User: The target is the crossover junction endodeoxyribonuclease RuvC, from Bacteria candidate phyla.

Target sequence: MHILGIDCGLSATGYAILRDGCVASNGIIKTDKDNSLASRINTIYLGIKEIVDREKPDLTVIESLFFGKNLKTLVSLAHARGVILLATHNTRIYEVTPAEVKKAVTGNGRASKQQVRYMVERLLNIPHGISEHIVDACACALWGQWKMKQS

Starting minibinder: SSSEEDFEEKRKEILEEFVKFYLKKKKKKKGKGKAKAIKEMDAYSAFTSLTGAEMDEIYEAFVKSKEQ

Predicted starting complex, target first:
């Protein structure tokens, strides 16, 4: 089972690939805020598409949008999410809430950021201090692993 | 065998490991209040009761203890 977890962001998109419960790859796709929006989302699209073509994940896990706050931030996330969904459209896609991810990773839907990081790093044997974007992408991928083991 | 039970067992084991380390670090200082209450909790409740500040304070020491 190959699982792609994604932490969407216009400036930085984190990703993680799990193969049979082990991290096969992870990283961050960064864009330059001085470039046009079209150039930035093209960078994200091409980066995720290359990962999908190479790793051929069975499923992709992405956090749901959260409405009701900063409109600029929400619009920015929606742009990034749109091209990520396009790049992953041939995979099975799950959209998940933060509480669902936290529950899968820690057993507690109200887990703190630090508790999630500890569990991610220990469950996947990752060195302490990795980027928060990668932690969040890994957490999404762990949700996918937990979801598939329920069947 | 049940793969869901294996995942849950691994999660529980990892949670317990950190809680044990926390209790070990706190015995030197007070040894009674919060530490005693935590010993009486299940693993998930004990881990959840640790604050972000407590996690930040202890986790670096925990990582170093594992790098030996």
């Amino acid at each position: 089972m190959h699982i792609l977890g994604i932490d969407c962001g216009l400036s930085a998109t984190g990703y993680a690939i799990l193969r049979d419960g082990c991290v096969a790859s992870n990283g961050i796709i960064k864009t330059d805020k001085d470039n046009s929006l079209a150039s930035r989302i093209n960078t994200i699209y091409l980066g995720i598409k290359e990962i999908v073509d190479r790793e051929k994940p069975d499923l992709t896990v992405i956090e749901s949008l959260f409405f009701g706050k900063n409109l600029k931030t929400l619009v920015s996330l929606a742009h990034a999410r749109g091209v990520i969904l396009l790049a992953t459209h041939n995979t099975r896609i799950y959209e998940v809430t933060p509480a669902e991810v936290k529950k899968a990773v820690t057993g507690n839907g109200r887990a703190s950021k630090q508790q999630v990081r500890y569990m991610v790093e220990r469950l996947l044997n990752i060195p302490h201090g990795i980027s928060e974007h990668i932690v969040d992408a890994c957490a999404c991928a762990l949700w996918g692993q937990w979801k598939m083991k329920q069947s | 065998s049940s793969s869901e039970e294996d995942f849950e067992e691994k999660r529980k084991e990892i949670l317990e490991e950190f809680v044990k380390f926390y209790l070990k670090k706190k015995k030197k200082k007070k040894g009674k209040g919060k530490a005693k209450a935590i010993k009486e909790m299940d693993a998930y409740s004990a881990f959840t009761s640790l604050t972000g500040a407590e996690m930040d304070e202890i986790y670096e020491a925990f990582v170093k203890s594992k790098e030996q």

All binding outcomes here are predictions drawn from computed target–binder structures, not measurements. What does R11H+Y44F+D56T do?

Advisor: It is expected to reduce affinity. In the binder's first helix, Arg11 hydrogen-bonds to the backbone of target Lys103 and Ala104, whereas the shorter histidine only rests against Met119 and Leu123. Binder Thr56 loses aspartate's hydrogen bond to target Gln114, while Phe44 keeps tyrosine's contact with Gly107. Either polar loss could be responsible.

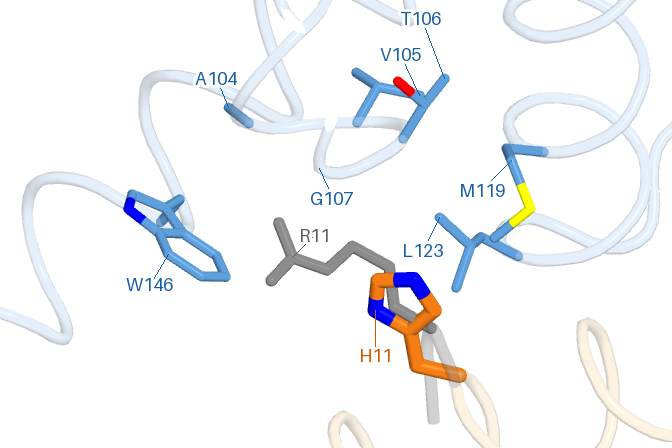
R11H near target Ala104, Met119 and Leu123, with the old side chain gray, the new one orange and target residues blue. The close-ups each come from a single predicted structure, whose polar contacts are dashed; the discussion ignores those that don't recur across predictions.

User: What about Y44N+F47Q?

Advisor: Predicted binding is much weaker. In the parent's third helix, Tyr44 touches target Gly107, and Phe47 lies against Gln115, Tyr118 and Met119. Smaller polar groups probably cover this surface poorly, but the design has no reliable modeled placement, so its contacts are unknown.

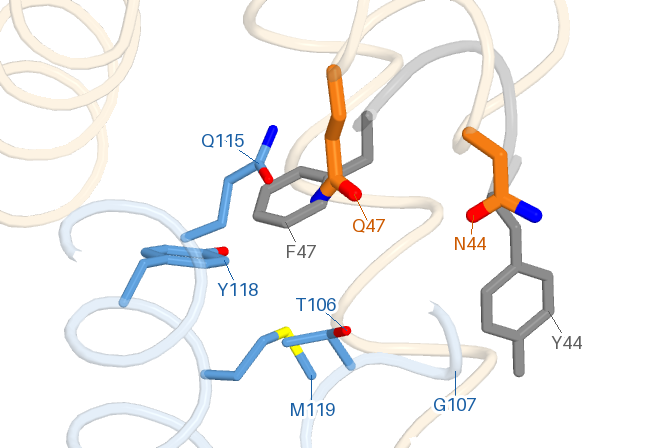
Y44N+F47Q laid onto the parent's pose, near target Gly107, Gln115, Tyr118 and Met119.

User: And E4S+F47Q+E60R?

Advisor: This design is expected to reduce affinity. The binder shifts, and its Gln47 leaves phenylalanine's site to form a backbone hydrogen bond with target His128. Binder Ser4 bonds to target Lys149, Arg60 finds no stable partner, and Phe18 loses target Tyr118. Both designs containing F47Q suffer, suggesting that the ring helps seat the binder.

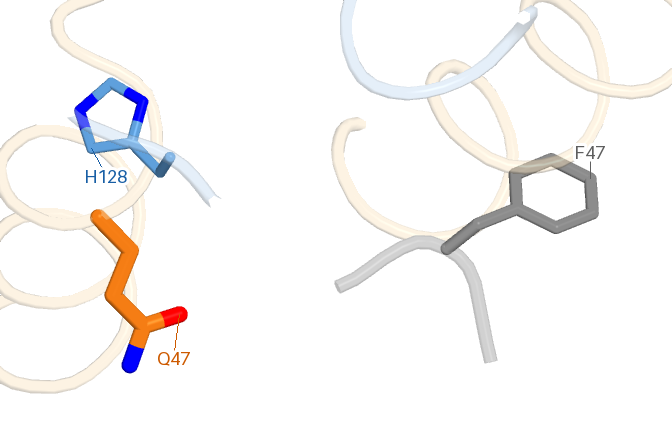
F47Q near target His128, with the parent laid onto the new pose.

User: What happens with L15M?

Advisor: Predicted binding is stronger, making this the new parent. In the first helix, leucine touches target Met119, while the longer, flexible methionine also reaches Thr106, taking over that contact from binder Arg11. Binder Tyr44 and Glu60 gain hydrogen bonds to the target's Gly107 backbone and His128, respectively. Better filling of the space beside Met119 may explain the gain.

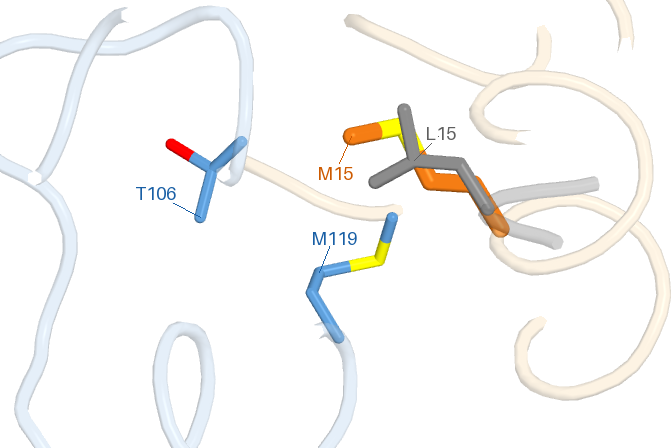
L15M beside target Thr106 and Met119.

User: How does M15F+L50M+M55F compare?

Advisor: It is expected to reduce affinity sharply. Both new phenylalanines keep the methionines' partners: target Thr106 and Met119 for position 15, and Gln114, Gln115 and Tyr118 for position 55. However, binder positions 48 and 50 lose backbone hydrogen bonds to target Gln115, and Asp56 loses its bond to Gln114. Added bulk may disturb this polar patch.

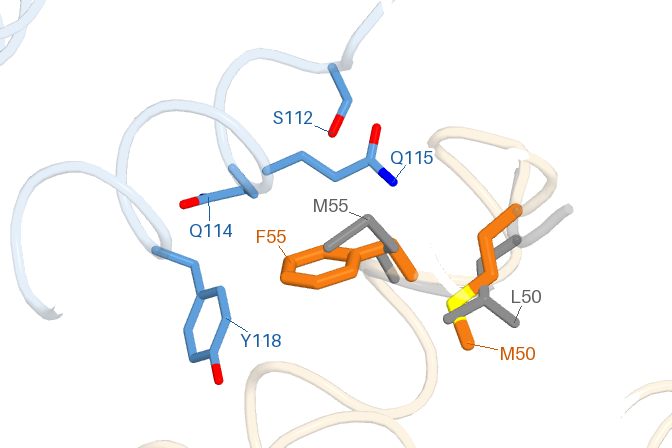
L50M+M55F near target Gln114, Gln115 and Tyr118, with the parent laid onto the new pose.

User: What does S3N+F7Y+I14M do?

Advisor: Predicted binding is about the same. The hydroxyl of binder Tyr7 adds a hydrogen bond to the target's Ala104 backbone, but Met14 lacks isoleucine's packing against target Tyr118 and Leu123. Binder Asn3, like serine, only grazes target Lys149. Gain and loss may cancel, and the parent stays.

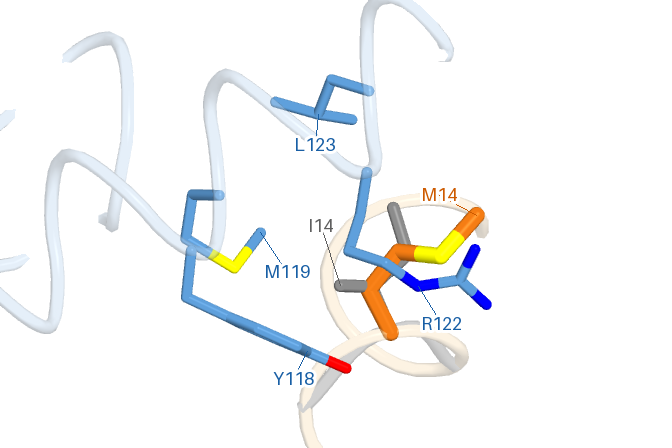
I14M among target Tyr118, Met119, Arg122 and Leu123.

User: And E4M+V63E?

Advisor: Little change in affinity is expected. Binder Met4 packs against target Trp146, Lys149 and Gln150, a region glutamate hardly reaches. Binder Glu63 keeps valine's contact with target His128 but brings negative charge near Glu121, which may offset the extra packing.

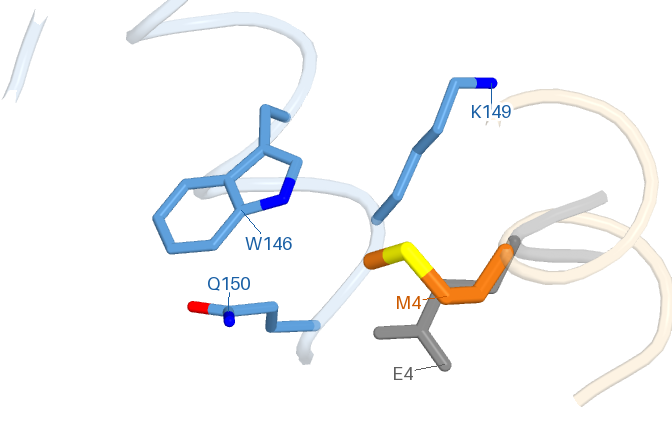
E4M beside target Trp146, Lys149 and Gln150.

User: What about L50I?

Advisor: Predicted binding is essentially unchanged. This binder loop residue hydrogen-bonds to target Gln115 through its backbone, which isoleucine does just as leucine does.

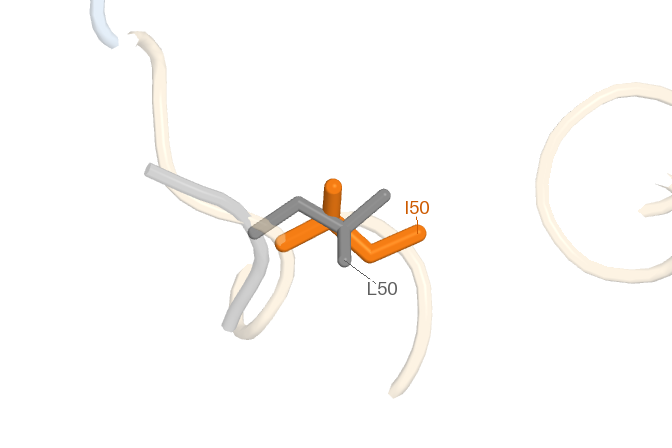
L50I, with no target residue close enough to draw.

User: How does T48R+Y59H fare?

Advisor: It is expected to enhance affinity and becomes the parent. In the third helix, Arg48 keeps the backbone bond to target Gln115 and extends to Asn108. In the fourth, His59 gives up tyrosine's hydrogen bond to target Glu121, retains Tyr118 and His128, and adds Arg117. Arginine's reach or histidine's compact ring could account for the gain, which comes despite binder Tyr44 losing target Gly107.

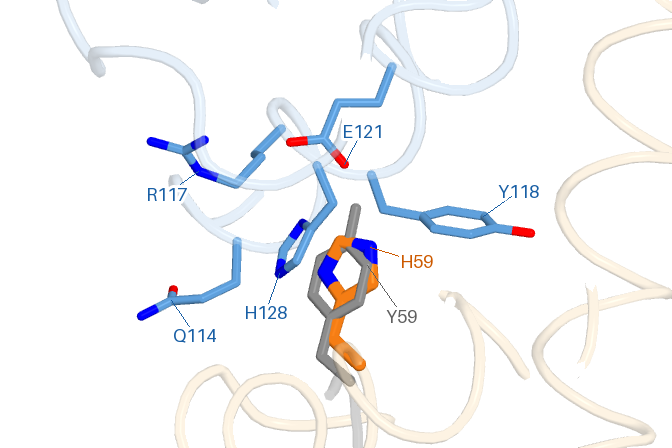
Y59H near target Arg117, Tyr118, Glu121 and His128.

User: What happens with I14G+F18Y?

Advisor: Predicted binding is weaker. Binder Gly14 keeps the backbone bond to target Tyr118 but loses all of isoleucine's packing against Tyr118, Met119, Arg122 and Leu123. Binder Tyr18 meets target Tyr118 as phenylalanine does. The likelier cause is glycine, which leaves a gap and tends to destabilize helices.

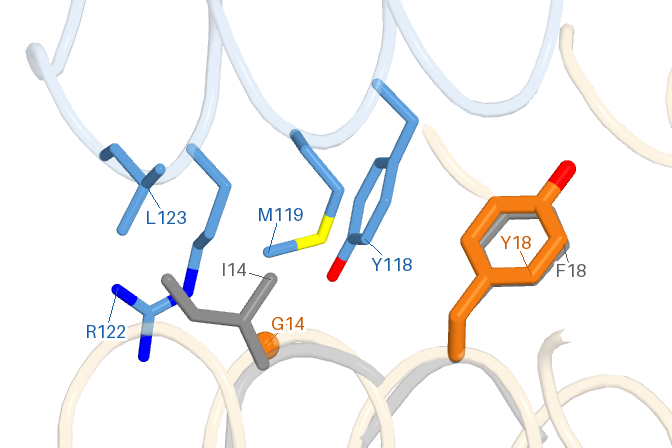
I14G+F18Y facing target Tyr118, Met119, Arg122 and Leu123.

User: And F7Y+R11I+Y44L?

Advisor: Affinity is expected to hold steady. Binder Ile11 keeps contact with target Met119 but loses arginine's bonds to the Lys103 and Ala104 backbone. Binder Tyr7 now bonds to that Ala104 backbone, perhaps compensating. Leu44 makes no lasting contact, though the parent's tyrosine makes little either.

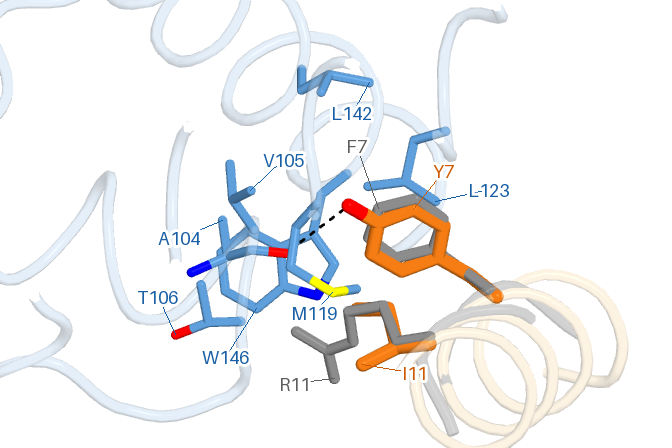
F7Y+R11I near target Ala104, Met119 and Trp146.

User: What does M15F+G52Q+H59M do?

Advisor: Predicted binding is far weaker. Binder Phe15 retains methionine's partners and Gln52 packs against target Ser112, but Met59 trades target Arg117 and His128 for Gln114. Binder Asp56 loses its hydrogen bond to target Gln114, and Arg48 its backbone bond to Gln115. As with M15F+L50M+M55F, disturbing these glutamines may be the cost.

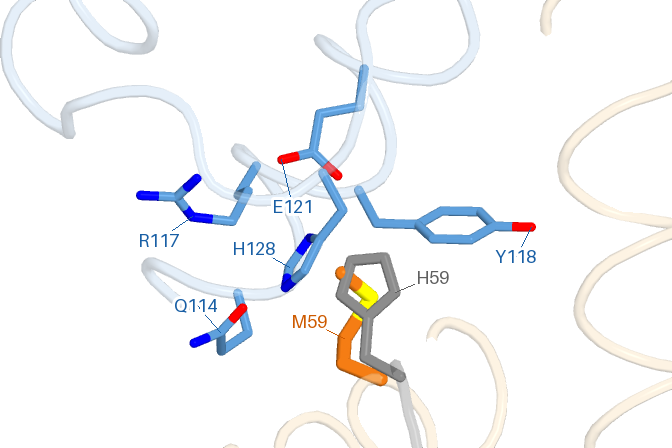
H59M near target Gln114, Arg117, Tyr118 and His128.

User: How about M15F+F18V+H59Q?

Advisor: No real change in affinity is expected, so Phe15 is not always harmful. Here it touches target Met119 but not Thr106. Binder Val18 still meets target Tyr118, and Gln59 keeps Tyr118 and His128 while losing Arg117. Binder Arg48 again loses its bond to target Gln115, but Asp56 keeps Gln114, which may help explain the difference.

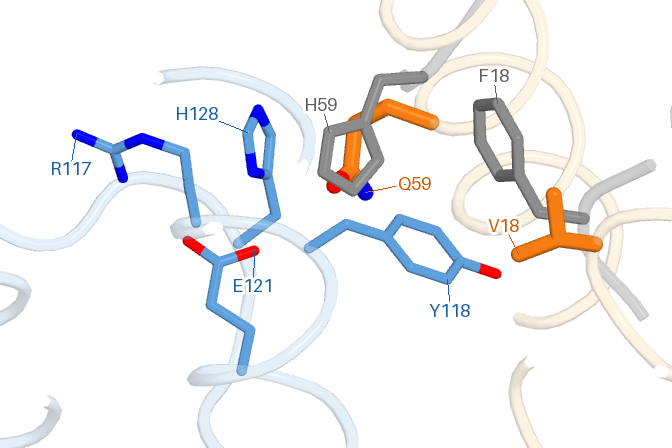
F18V+H59Q near target Arg117, Tyr118 and His128.

User: And E4R+F7Y+S65Y?

Advisor: Predicted binding is stronger, and this becomes the parent. Where glutamate only brushes the target, binder Arg4 hydrogen-bonds to the backbone of Trp146, Lys147 and Lys149, pairs backbones with Gln150, and packs along this stretch. Binder Tyr7 adds its bond to target Ala104, while position 65 stays out of contact. Earlier F7Y designs are neutral, so arginine is the likeliest contributor, its positive charge suiting the exposed carbonyls at a helix end.

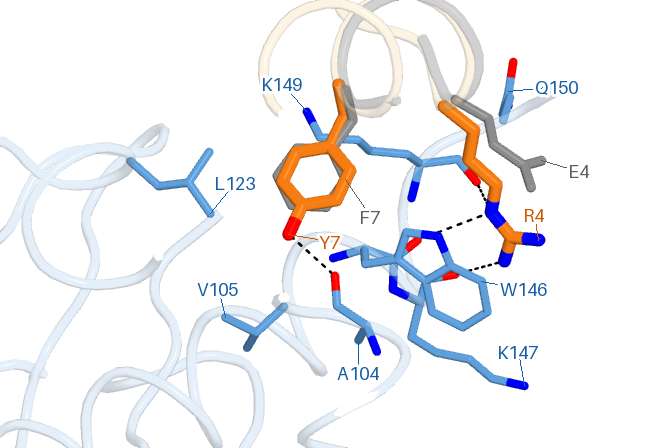
E4R+F7Y near target Ala104, Trp146, Lys147 and Lys149.

User: What about G31R?

Advisor: Predicted binding stays level. Neither glycine nor arginine makes a lasting target contact from this binder loop, and the parent is kept.

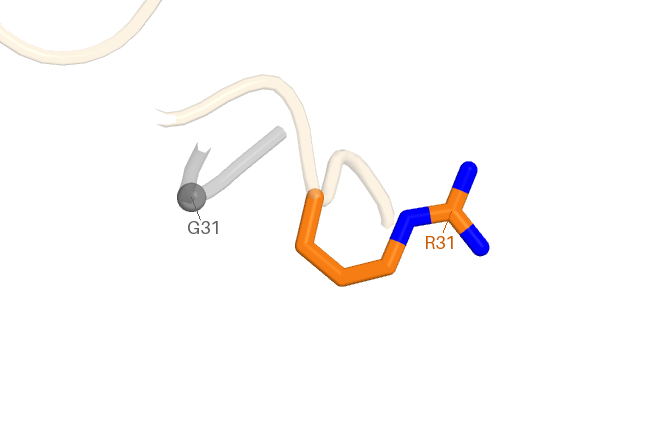
G31R, with no target residue near enough to show.

User: How does I38H+V63I+K64E do?

Advisor: It is expected to reduce affinity, and the contacts do not explain why. Binder Ile63 touches target His128 as valine does, and positions 38 and 64 have no stable target contact before or after.

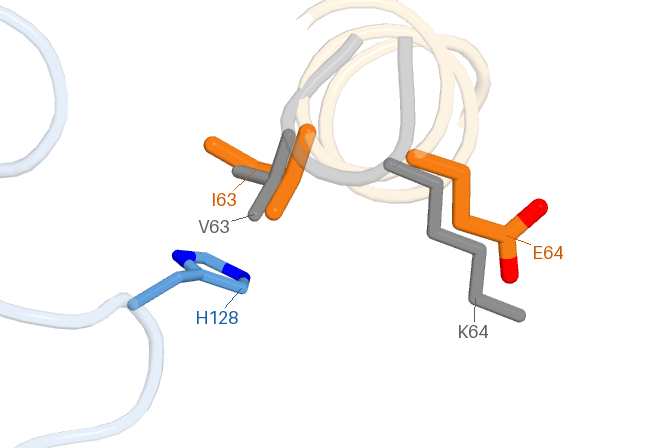
V63I+K64E near target His128.

User: Which design is best overall, and what does this target want?

Advisor: The best carries E4R+F7Y+L15M+T48R+Y59H+S65Y. Its predicted binding is much stronger than the starting design's, and its interface is modeled with confidence.

Final sequence: SSSREDYEEKRKEIMEEFVKFYLKKKKKKKGKGKAKAIKEMDAYSAFRSLTGAEMDEIHEAFVKYKEQ

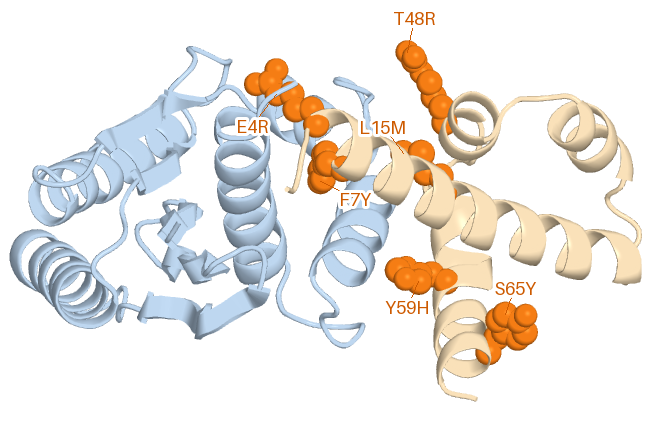
The final complex, with the target pale blue, the binder pale orange and side chains that differ from the start as orange spheres.

The predictions favor nonpolar coverage of the target helix bearing Tyr118, Met119 and Leu123. On the binder, that means a substantial hydrophobic side chain at 14, methionine at 15 and phenylalanine at 47, supported by Phe18, Met55 and Phe62.

Around this core, they favor hydrogen-bond donors that reach the target's backbone: binder Arg4 near Trp146 to Lys149, and Arg11 or Tyr7 at Ala104. They also favor binder Arg48 together with His59, lying against target Asn108 and His128 respectively, and intact bonds to target Gln114 and Gln115 from binder Asp56 and the backbone around positions 47 to 50.

The things to avoid, though inferred from combined substitutions, are glutamine at binder position 47, glycine at 14, and changes that break the bond between binder Asp56 and target Gln114.